# Reading a Binder for Pyridoxamine 5'-Phosphate Oxidase, One Change at a Time

Two phenylalanines sit side by side on one helix of this target, offering a greasy, aromatic surface in a neighbourhood otherwise rich in charge. Just before them on the sequence come several aspartates; elsewhere at the site are loops with exposed backbone. How should a small three-helix protein meet all of that?

The target is pyridoxamine 5'-phosphate oxidase from Cytophagales, and the binder is a 65-residue miniprotein. Every structure and every verdict below is computed; no laboratory measurement stands behind them.

Target sequence: MLSELTSDVIETMLVNQYFGRLGCAAENRILIEPVMYYYDGHFIYGLTRQGTKTQLLHKNPNVAFEIDEAVGQGSWRSVVIEGVYEELLGDDRDDALFFLRQRKIPVFADERFGYPGVEAPVGHKVVYPVVYRIRIVSKTGRCYQRSLDFHQIVEDHTA

Starting binder: MSEREKLIKYLAKRMTRRLRKIIDDEAAVIRAIENVLKNSLLSEEDKKLFKEEALKELKALKEAQ

Structure prediction before any mutation:
């Protein structure tokens, strides 16, 4: 059975998770990429590399963002965010980077990313990360609950 | 006061001031700080210091108006 999530469940999922899917589109291209994030109750923060995704985002900053979780026996919950991509500079960027690093984001495990105020190691090409936030426009939560008959169907087939 | 405590206080003040510029509601600023700290690897001592300094900064900003 498909139903809607309450606001409280949506907020709990966004706060407690750290991995989702970011969708963007421009010039007849659509990209969906896995991202690590944190949600502070108001904005979603992440980081990425300069490339095709940021080129599209500069042309169209409207994004979709999705998280989900399995809740057992074929049941699931999902949150879809509509929002606006904003690149962060200065102190906003530094603060977001500090907390993104605290969550052990895999992109930060790559020593090629520059850190503010620290010189790149000799012989390394510095990949300066783009730090962004998503200004949330809307949140939609859905869940699916599988029928109680699942265990009986399995038993009938195996008996 | 240790250098770590000085850094935590500095970050708390700066983050709080910048969030207050873009979030109108002080309760929402406090919730944002709590959520960031909840999911951080900071020690409980550092989290407590961060939150205490953030609350102090919000009070100072309110009184400066």
């Amino acid at each position: 059975m498909l139903s809607e999530l309450t606001s409280d469940v949506i907020e709990t999922m966004l706060v407690n998770q750290y991995f989702g899917r970011l969708g963007c589109a421009a010039e007849n291209r659509i990209l969906i990429e896995p991202v690590m994030y944190y949600y502070d109750g108001h904005f979603i923060y992440g980081l990425t590399r300069q490339g095709t995704k940021t080129q599209l985002l500069h042309k169209n900053p409207n994004v979709a963002f999705e998280i989900d979780e399995a809740v057992g026996q074929g049941s699931w919950r999902s949150v879809v965010i509509e929002g606006v991509y904003e690149e962060l500079l200065g102190d906003d960027r530094d603060d977001a980077l500090f907390f993104l690093r605290q969550r052990k984001i895999p992109v930060f495990a790559d020593e090629r990313f520059g850190y503010p105020g620290v010189e790149a190691p000799v012989g390394h090409k510095v990949v300066y990360p783009v730090v962004y936030r998503i200004r949330i426009v809307s949140k939609t939560g859905r869940c699916y609950q599988r029928s109680l008959d699942f265990h009986q169907i399995v038993e009938d087939h195996t008996a | 006061m240790s250098e770590r405590e000085k850094l935590i206080k500095y970050l708390a003040k700066r983050m709080t001031r910048r969030l207050r510029k873009i979030i109108d509601d002080e309760a929402a600023v406090i919730r944002a700080i709590e959520n960031v700290l909840k999911n951080s690897l900071l020690s409980e001592e550092d989290k407590k210091l961060f939150k205490e300094e953030a609350l102090k900064e919000l009070k100072a900003l309110k009184e400066a108006q």

The phenylalanines are the target's Phe98 and Phe99. In the starting model, the binder's Leu11 covers Phe98, while Met15, Val36, Ser40 and Phe50 gather around Phe99. Binder residues Arg14 and Arg18 face the target's acids, and Asn39 reaches the backbone of its Val15.

Each design below changes the running best, meaning the best design so far. Try to answer each question before reading on.

## Arg14 to Trp and Ala32 to Val

What would you expect if Arg14 to Trp and Ala32 to Val were applied together to the starting binder?

Prediction: expect weaker binding, probably. The starting design remains the running best.

Arg14, on the binder's first helix, forms salt bridges with the target's Asp91 and Asp95. Ala32, on the second helix, rests against Asp40. The changed design has no reliable modelled pose, so its new contacts can't be read. Tryptophan carries no charge to offer the acids, which may contribute, but the two changes are not separated.

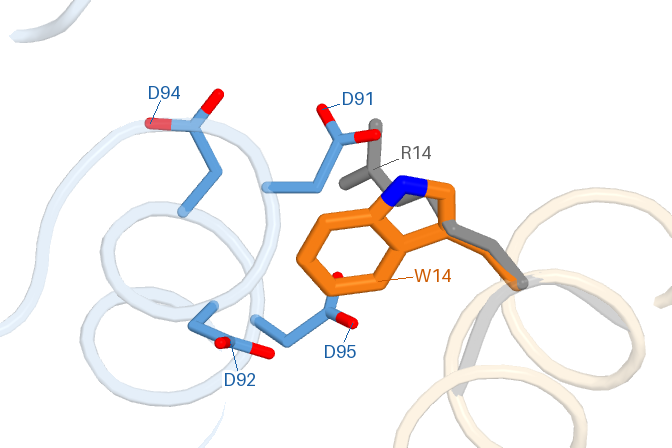
Close-up of Arg14 to Trp, with the variant laid onto the earlier design's pose: old side chain gray, new one orange, and the target's Asp91, Asp92, Asp94 and Asp95 blue. In every panel, a dashed line is a polar contact in that particular model; the discussion ignores those that don't recur across predictions.

## Tyr10 to Lys and Asn39 to Gln

Rate Tyr10 to Lys plus Asn39 to Gln as positive, negative or null for affinity.

Prediction: positive, most likely, and by a large margin. Both changes are carried forward.

Residue 10, on the first helix, has no steady target contact before or after. Residue 39, at the end of the second helix, changes more. The Asn39 side chain hydrogen-bonds to the backbone of the target's Val15; that of Gln39 bonds to the backbone of Tyr39 instead, and the residue packs against Val15, Tyr38 and Arg103. Its own backbone also bonds to Arg103. Gln is longer than Asn with the same amide, which may explain the wider reach. Elsewhere, binder Leu7 now meets Phe98. The pair still shares the credit.

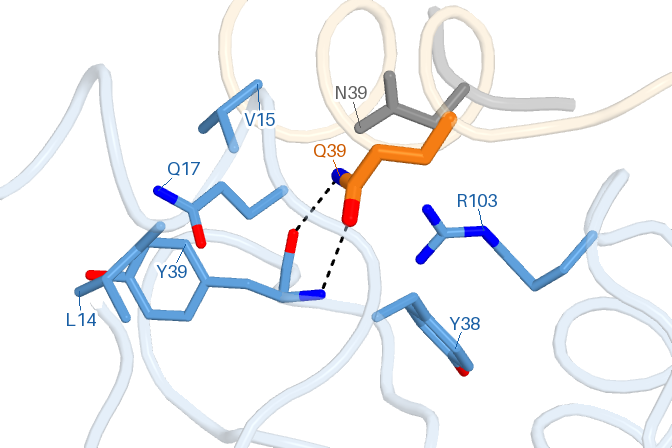
Close-up of Asn39 to Gln, with the target's Leu14, Val15, Gln17, Tyr38, Tyr39 and Arg103.

## Leu7 to Trp

Does the Leu7 to Trp design lose affinity for the target?

Prediction: yes, affinity is lost, and heavily. The running best stands.

Leu7 lies near the start of the first helix, against the target's Phe98. With Trp there, the model no longer settles on a dependable pose. Trp is greasy and aromatic, so polarity is not the obvious problem; its bulk may simply be too much for the space Leu fills.

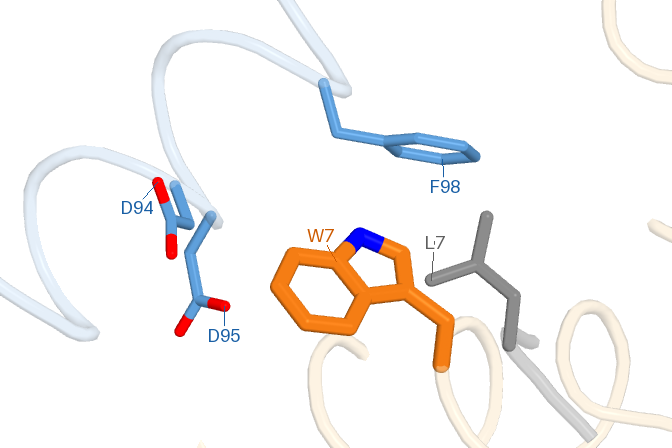
Close-up of Leu7 to Trp, with the target's Asp94, Asp95 and Phe98.

## Phe50 to Trp

Would the Phe50 to Trp design outcompete the running best for the target?

Prediction: no, plausibly it would lose by a wide margin. Phe50 stays.

Phe50, on the third helix, packs against the target's Phe99. Trp50 touches both Phe98 and Phe99, binder Leu37 packs more firmly on Phe99, and the Gln39 side chain gains a hydrogen bond to Arg103. On paper that is a richer interface, so the contacts do not explain the result. More contacts need not mean a better prediction.

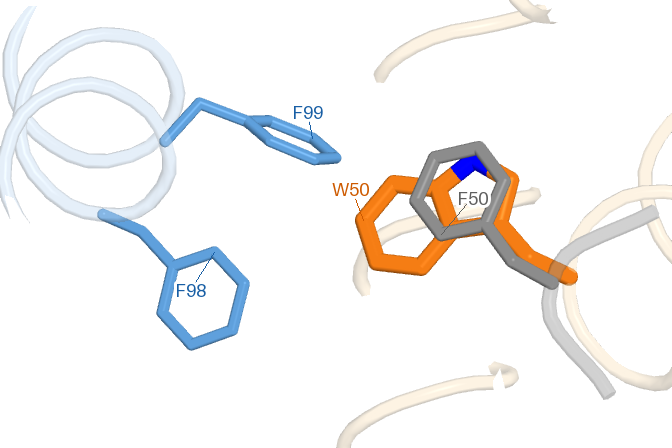
Close-up of Phe50 to Trp, with the target's Phe98 and Phe99.

## Leu37 to Pro

What would you expect if Leu37 to Pro were applied to the binder?

Prediction: expect much weaker binding, likely. The change is dropped.

Leu37 sits on the second helix and makes only slight contact with the target's Phe99. The Pro design has no trustworthy pose. Since so little direct contact was at stake, the likelier cause is the helix itself: proline fits poorly inside one, and this helix also carries Val36 and Gln39.

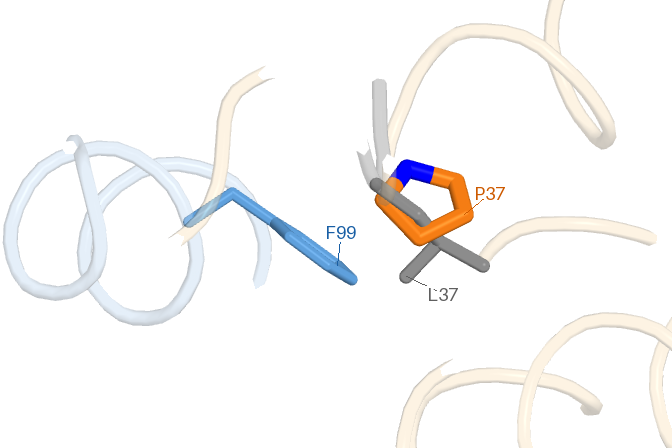
Close-up of Leu37 to Pro, with the target's Phe99.

## Leu11 to Phe and Gln39 to Glu

Rate Leu11 to Phe plus Gln39 to Glu as positive, negative or null for affinity.

Prediction: negative, most likely, and strongly so. Neither change is kept.

Leu11, on the first helix, packs on the target's Asp95 and Phe98. Gln39 holds the loop contacts described earlier. With both changed, no dependable pose emerges. Phe is bulkier than Leu, and Glu brings a charge where a neutral amide had been; either could disturb the fit, and this design cannot say which does.

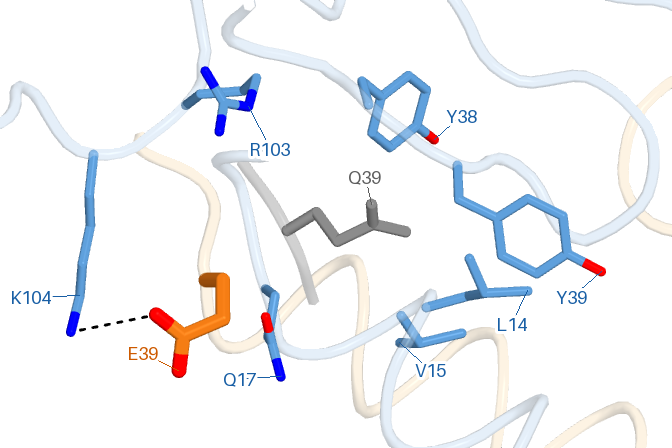
Close-up of Gln39 to Glu, with the target's Leu14, Val15, Gln17, Tyr38, Tyr39, Arg103 and Lys104.

## Leu37 to Ile

Does the Leu37 to Ile design lose affinity for the target?

Prediction: yes, affinity is lost, plainly though not drastically. Leu37 remains.

This is a gentler change at a position already seen. Ile is as greasy as Leu and the same size, but branches differently. The faint touch on the target's Phe99 disappears, while the Gln39 side chain gains a hydrogen bond to Arg103. These small shifts do not clearly account for the loss.

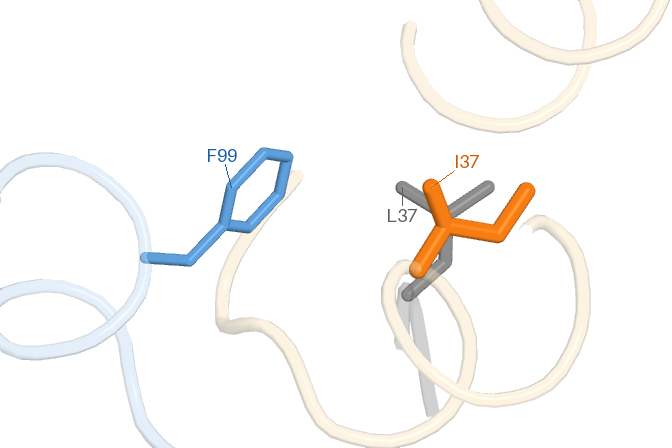
Close-up of Leu37 to Ile, with the target's Phe99.

## Ile8 to Met

Would the Ile8 to Met design outcompete the running best for the target?

Prediction: yes, plausibly it would. Met8 is carried forward.

Ile8, on the first helix beside Leu7, has no steady target contact. Met8 just reaches the target's Phe98. A longer, still greasy side chain may add a little cover over that ring, though the contact is light.

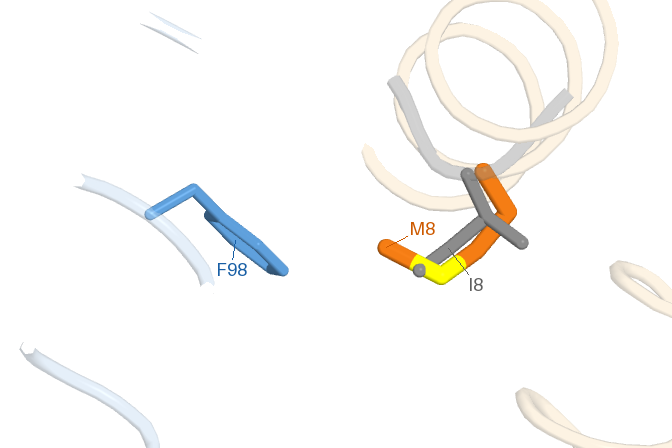
Close-up of Ile8 to Met, with the target's Phe98.

## Ala28 to Glu, Ala32 to Ser, Ser40 to Ala and Leu41 to Asn

What would you expect if Ala28 to Glu, Ala32 to Ser, Ser40 to Ala and Leu41 to Asn were all applied at once?

Prediction: expect stronger binding, probably. All four changes are carried forward.

On the second helix, Glu28 gains a hydrogen bond to the target's His42, and the Ser32 side chain gains one to the backbone of Asp40. In the loop that follows, Ala40 packs on Phe99, where Ser40 had made only light contacts. Asn41 gives up Leu41's packing on Gln102 and Lys104 but keeps the backbone-to-backbone hydrogen bond with Gln102. Polar groups facing polar partners may help here, but the four changes are not separated.

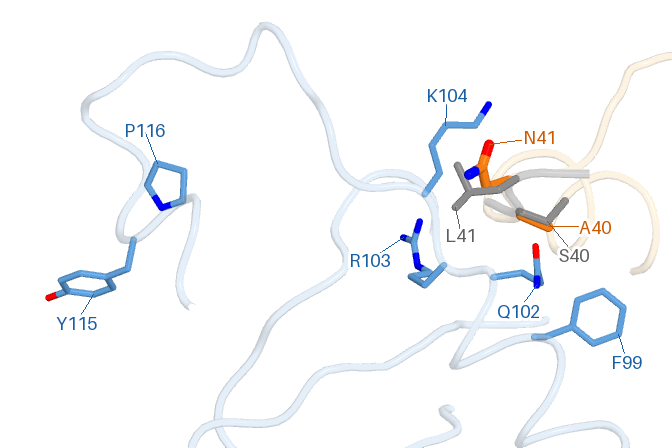
Close-up of Ser40 to Ala and Leu41 to Asn, with the target's Phe99, Gln102, Arg103, Lys104, Tyr115 and Pro116.

## Arg14 to Gly and Ile23 to Ala

Rate Arg14 to Gly plus Ile23 to Ala as positive, negative or null for affinity.

Prediction: null, most likely. With no gain, the running best is unchanged and keeps Arg14 and Ile23.

The contacts suggest a cost. Gly14 loses the salt bridges to the target's Asp91 and Asp95, and Ala23, in the loop after the first helix, loses Ile23's packing on His42. Yet the prediction hardly moves, and the contacts do not say why. Perhaps these interactions are worth less than they look, or one change offsets the other.

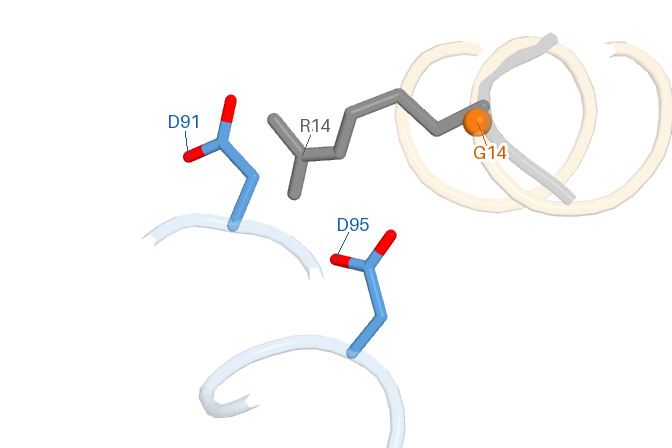
Close-up of Arg14 to Gly, with the target's Asp91 and Asp95.

## Arg14 to Pro and Lys38 to Arg

Does the design with Arg14 to Pro and Lys38 to Arg lose affinity for the target?

Prediction: yes, affinity is lost, and by a large amount. Neither change is kept.

Pro14 loses the same salt bridges that Gly14 did. On the second helix, Lys38 only grazes the target's Val15, Asn16 and Lys104; Arg38 gains a hydrogen bond from its own backbone to Lys104. Because the Gly14 design held level, missing charge alone seems a poor explanation. Proline's poor fit within a helix is a likelier suspect, though Arg38 cannot be cleared.

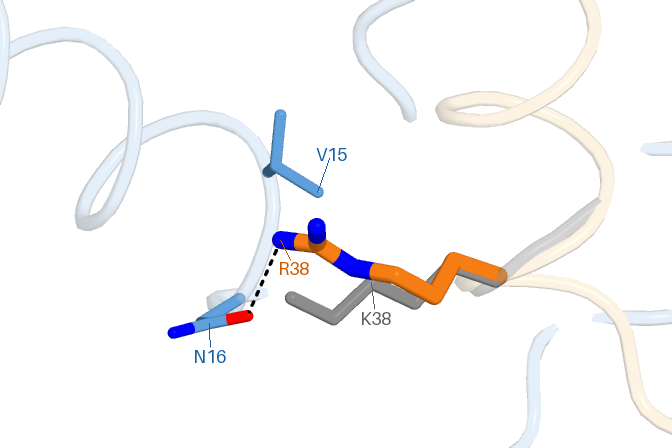
Close-up of Lys38 to Arg, with the target's Val15 and Asn16.

## Asn35 to Met

Would the Asn35 to Met design outcompete the running best for the target?

Prediction: yes, plausibly it would. Met35 is carried forward.

Asn35, on the second helix, packs only on the target's Val15. Met35 keeps that contact and adds Tyr39, Asp40 and Gly41. Its longer, greasier side chain probably covers more of this loop surface than the short polar one did. It is the only change made, so the predicted gain belongs to it.

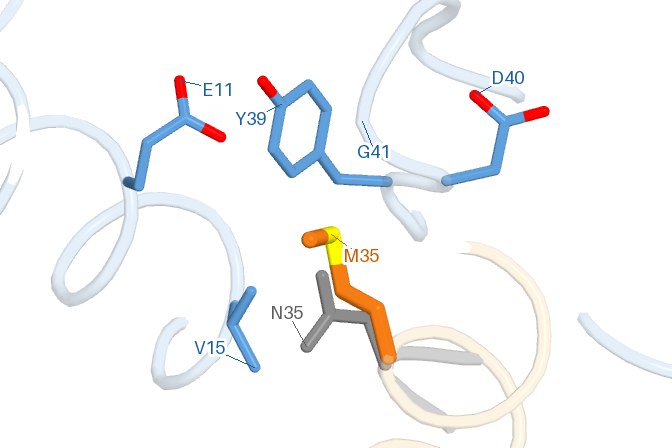
Close-up of Asn35 to Met, with the target's Glu11, Val15, Tyr39, Asp40 and Gly41.

## Leu19 to Ile and Gln39 to Phe

What would you expect if Leu19 to Ile and Gln39 to Phe were applied to the binder?

Prediction: expect weaker binding, likely. Both changes are dropped.

Phe39 still packs on the target's Val15 and Arg103, adds Asn16, and keeps a backbone-to-backbone hydrogen bond with Lys104. It loses the side-chain hydrogen bond to the backbone of Tyr39, the backbone bond to Arg103 and the packing on Tyr38. Ile19, on the first helix, loses a faint touch on Asp40. A greasy ring cannot replace the amide's hydrogen bond, which may matter most, but the pair is not separated.

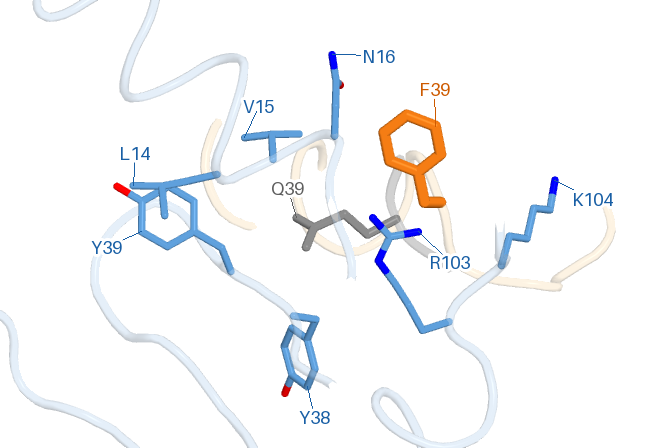
Close-up of Gln39 to Phe, with the target's Leu14, Val15, Asn16, Tyr38, Tyr39, Arg103 and Lys104.

## Leu11 to Ser

Rate Leu11 to Ser as positive, negative or null for affinity.

Prediction: negative, most likely, and severely so. Leu11 stays.

Ser11 gains a hydrogen bond to the target's Asp95 but gives up Phe98. Binder Leu7 and Met8 lose their packing on Phe98 too. A small polar side chain probably cannot cover an aromatic ring as Leu does, and one new hydrogen bond does not make up for it in the prediction.

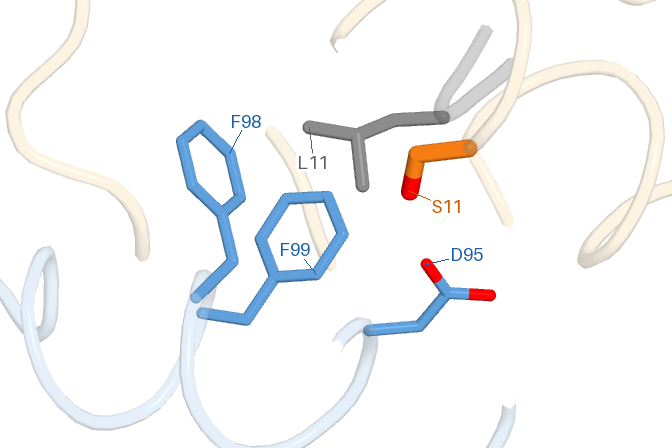
Close-up of Leu11 to Ser, with the target's Asp95, Phe98 and Phe99.

## Arg18 to Tyr and Ser32 to Lys

Does the design with Arg18 to Tyr and Ser32 to Lys lose affinity for the target?

Prediction: yes, affinity is lost, and by a wide margin. Arg18 and Ser32 remain.

Arg18, on the first helix, forms salt bridges with the target's Asp92 and Asp95. Tyr18 turns to Asp40 and Phe43 instead, with a hydrogen bond to Asp40. Lys32 packs on Gly41 but loses Ser32's bond to the backbone of Asp40. Binder Ile22, Ile23 and Met35 each lose a contact as well. Neutral Tyr cannot balance the aspartates' charge, a plausible part of the loss, though Lys32 may share the blame.

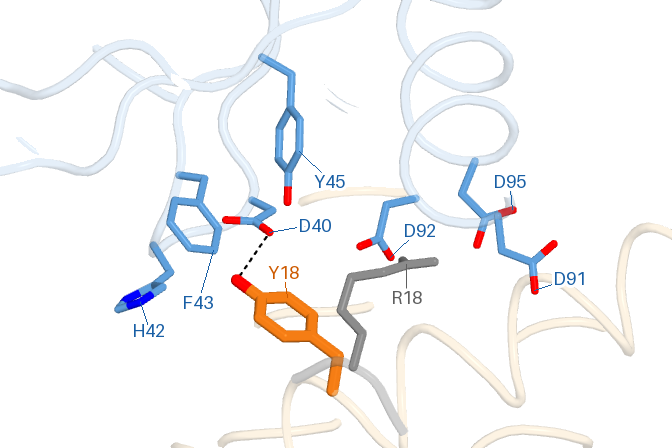
Close-up of Arg18 to Tyr, with the target's Asp40, His42, Phe43, Tyr45, Asp91, Asp92 and Asp95.

## Leu7 to Val and Met15 to Phe

Would the design with Leu7 to Val and Met15 to Phe outcompete the running best for the target?

Prediction: no, plausibly it would lose heavily. Both changes are dropped.

Val7 no longer makes steady contact with the target's Phe98, perhaps because it is shorter than Leu. On the same helix, Phe15 still packs on Phe99, as Met15 did, and binder Leu11 now touches Phe99 too. Ile22 loses His42. The lost cover on Phe98 is a reasonable suspect, but the effect of Phe15 is not isolated.

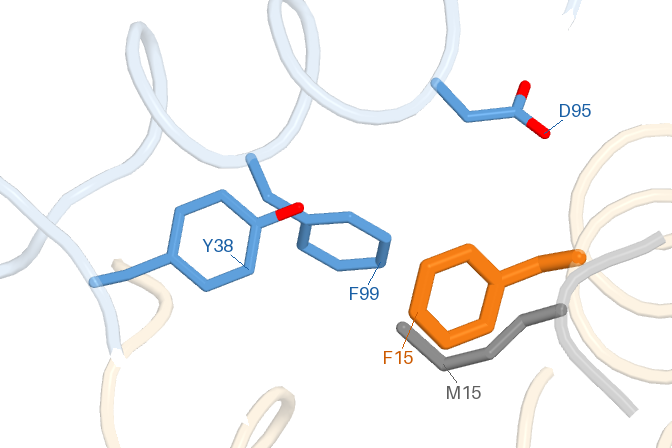
Close-up of Met15 to Phe, with the target's Tyr38, Asp95 and Phe99.

## The design that stands

The overall best is the design that gained Met35. It also carries Lys10, Gln39, Met8, Glu28, Ser32, Ala40 and Asn41, and it is predicted to be far better than the starting binder, with a confidently modelled interface.

Final binder: MSEREKLMKKLAKRMTRRLRKIIDDEAEVIRSIEMVLKQANLSEEDKKLFKEEALKELKALKEAQ

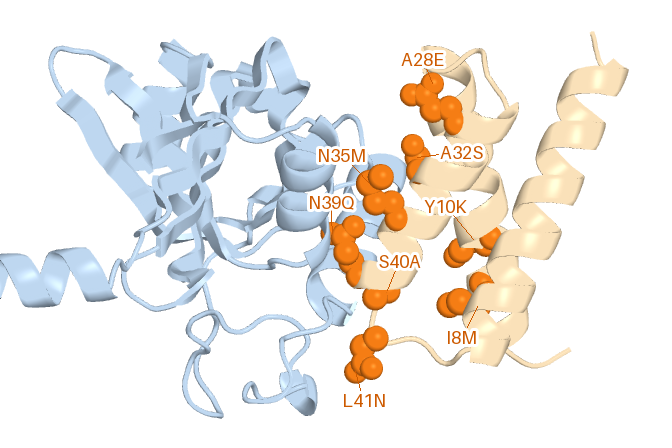
The whole final complex, with the target pale blue, the binder pale orange, and the side chains that differ from the start shown as orange spheres.

## What this target wants from a binder

The predictions favor a greasy face on the first helix for the target's Phe98 and Phe99. Leu suits positions 7 and 11: Trp at 7 and Ser at 11 each fare far worse alone, while Val at 7 and Phe at 11 fail only in pairs. Met helps at 8. Met15 and Phe50 complete the cover; Trp at 50 is strongly disfavored, despite its extra contacts.

For the aspartates, Arg18 looks worth keeping, although Tyr was tried there only alongside Lys32. Arg14 is less clear: Gly was tolerated in a pair, whereas Trp and Pro sat in losing pairs.

Along the target's loops, position 35 favors a long, greasy Met. Position 39 seems to want Gln, a neutral amide that can bond to backbone; Glu and Phe both appear in losing pairs. Glu28, Ser32, Ala40 and Asn41 are favored as a group, with no way to rank them.

Finally, protect the helices. Leu37 barely touches the target, yet both Pro and Ile there are predicted to weaken binding. Avoid proline in the helices, oversized rings where Leu fits, and small polar groups over Phe98. Above all, don't judge a change by its contact list alone.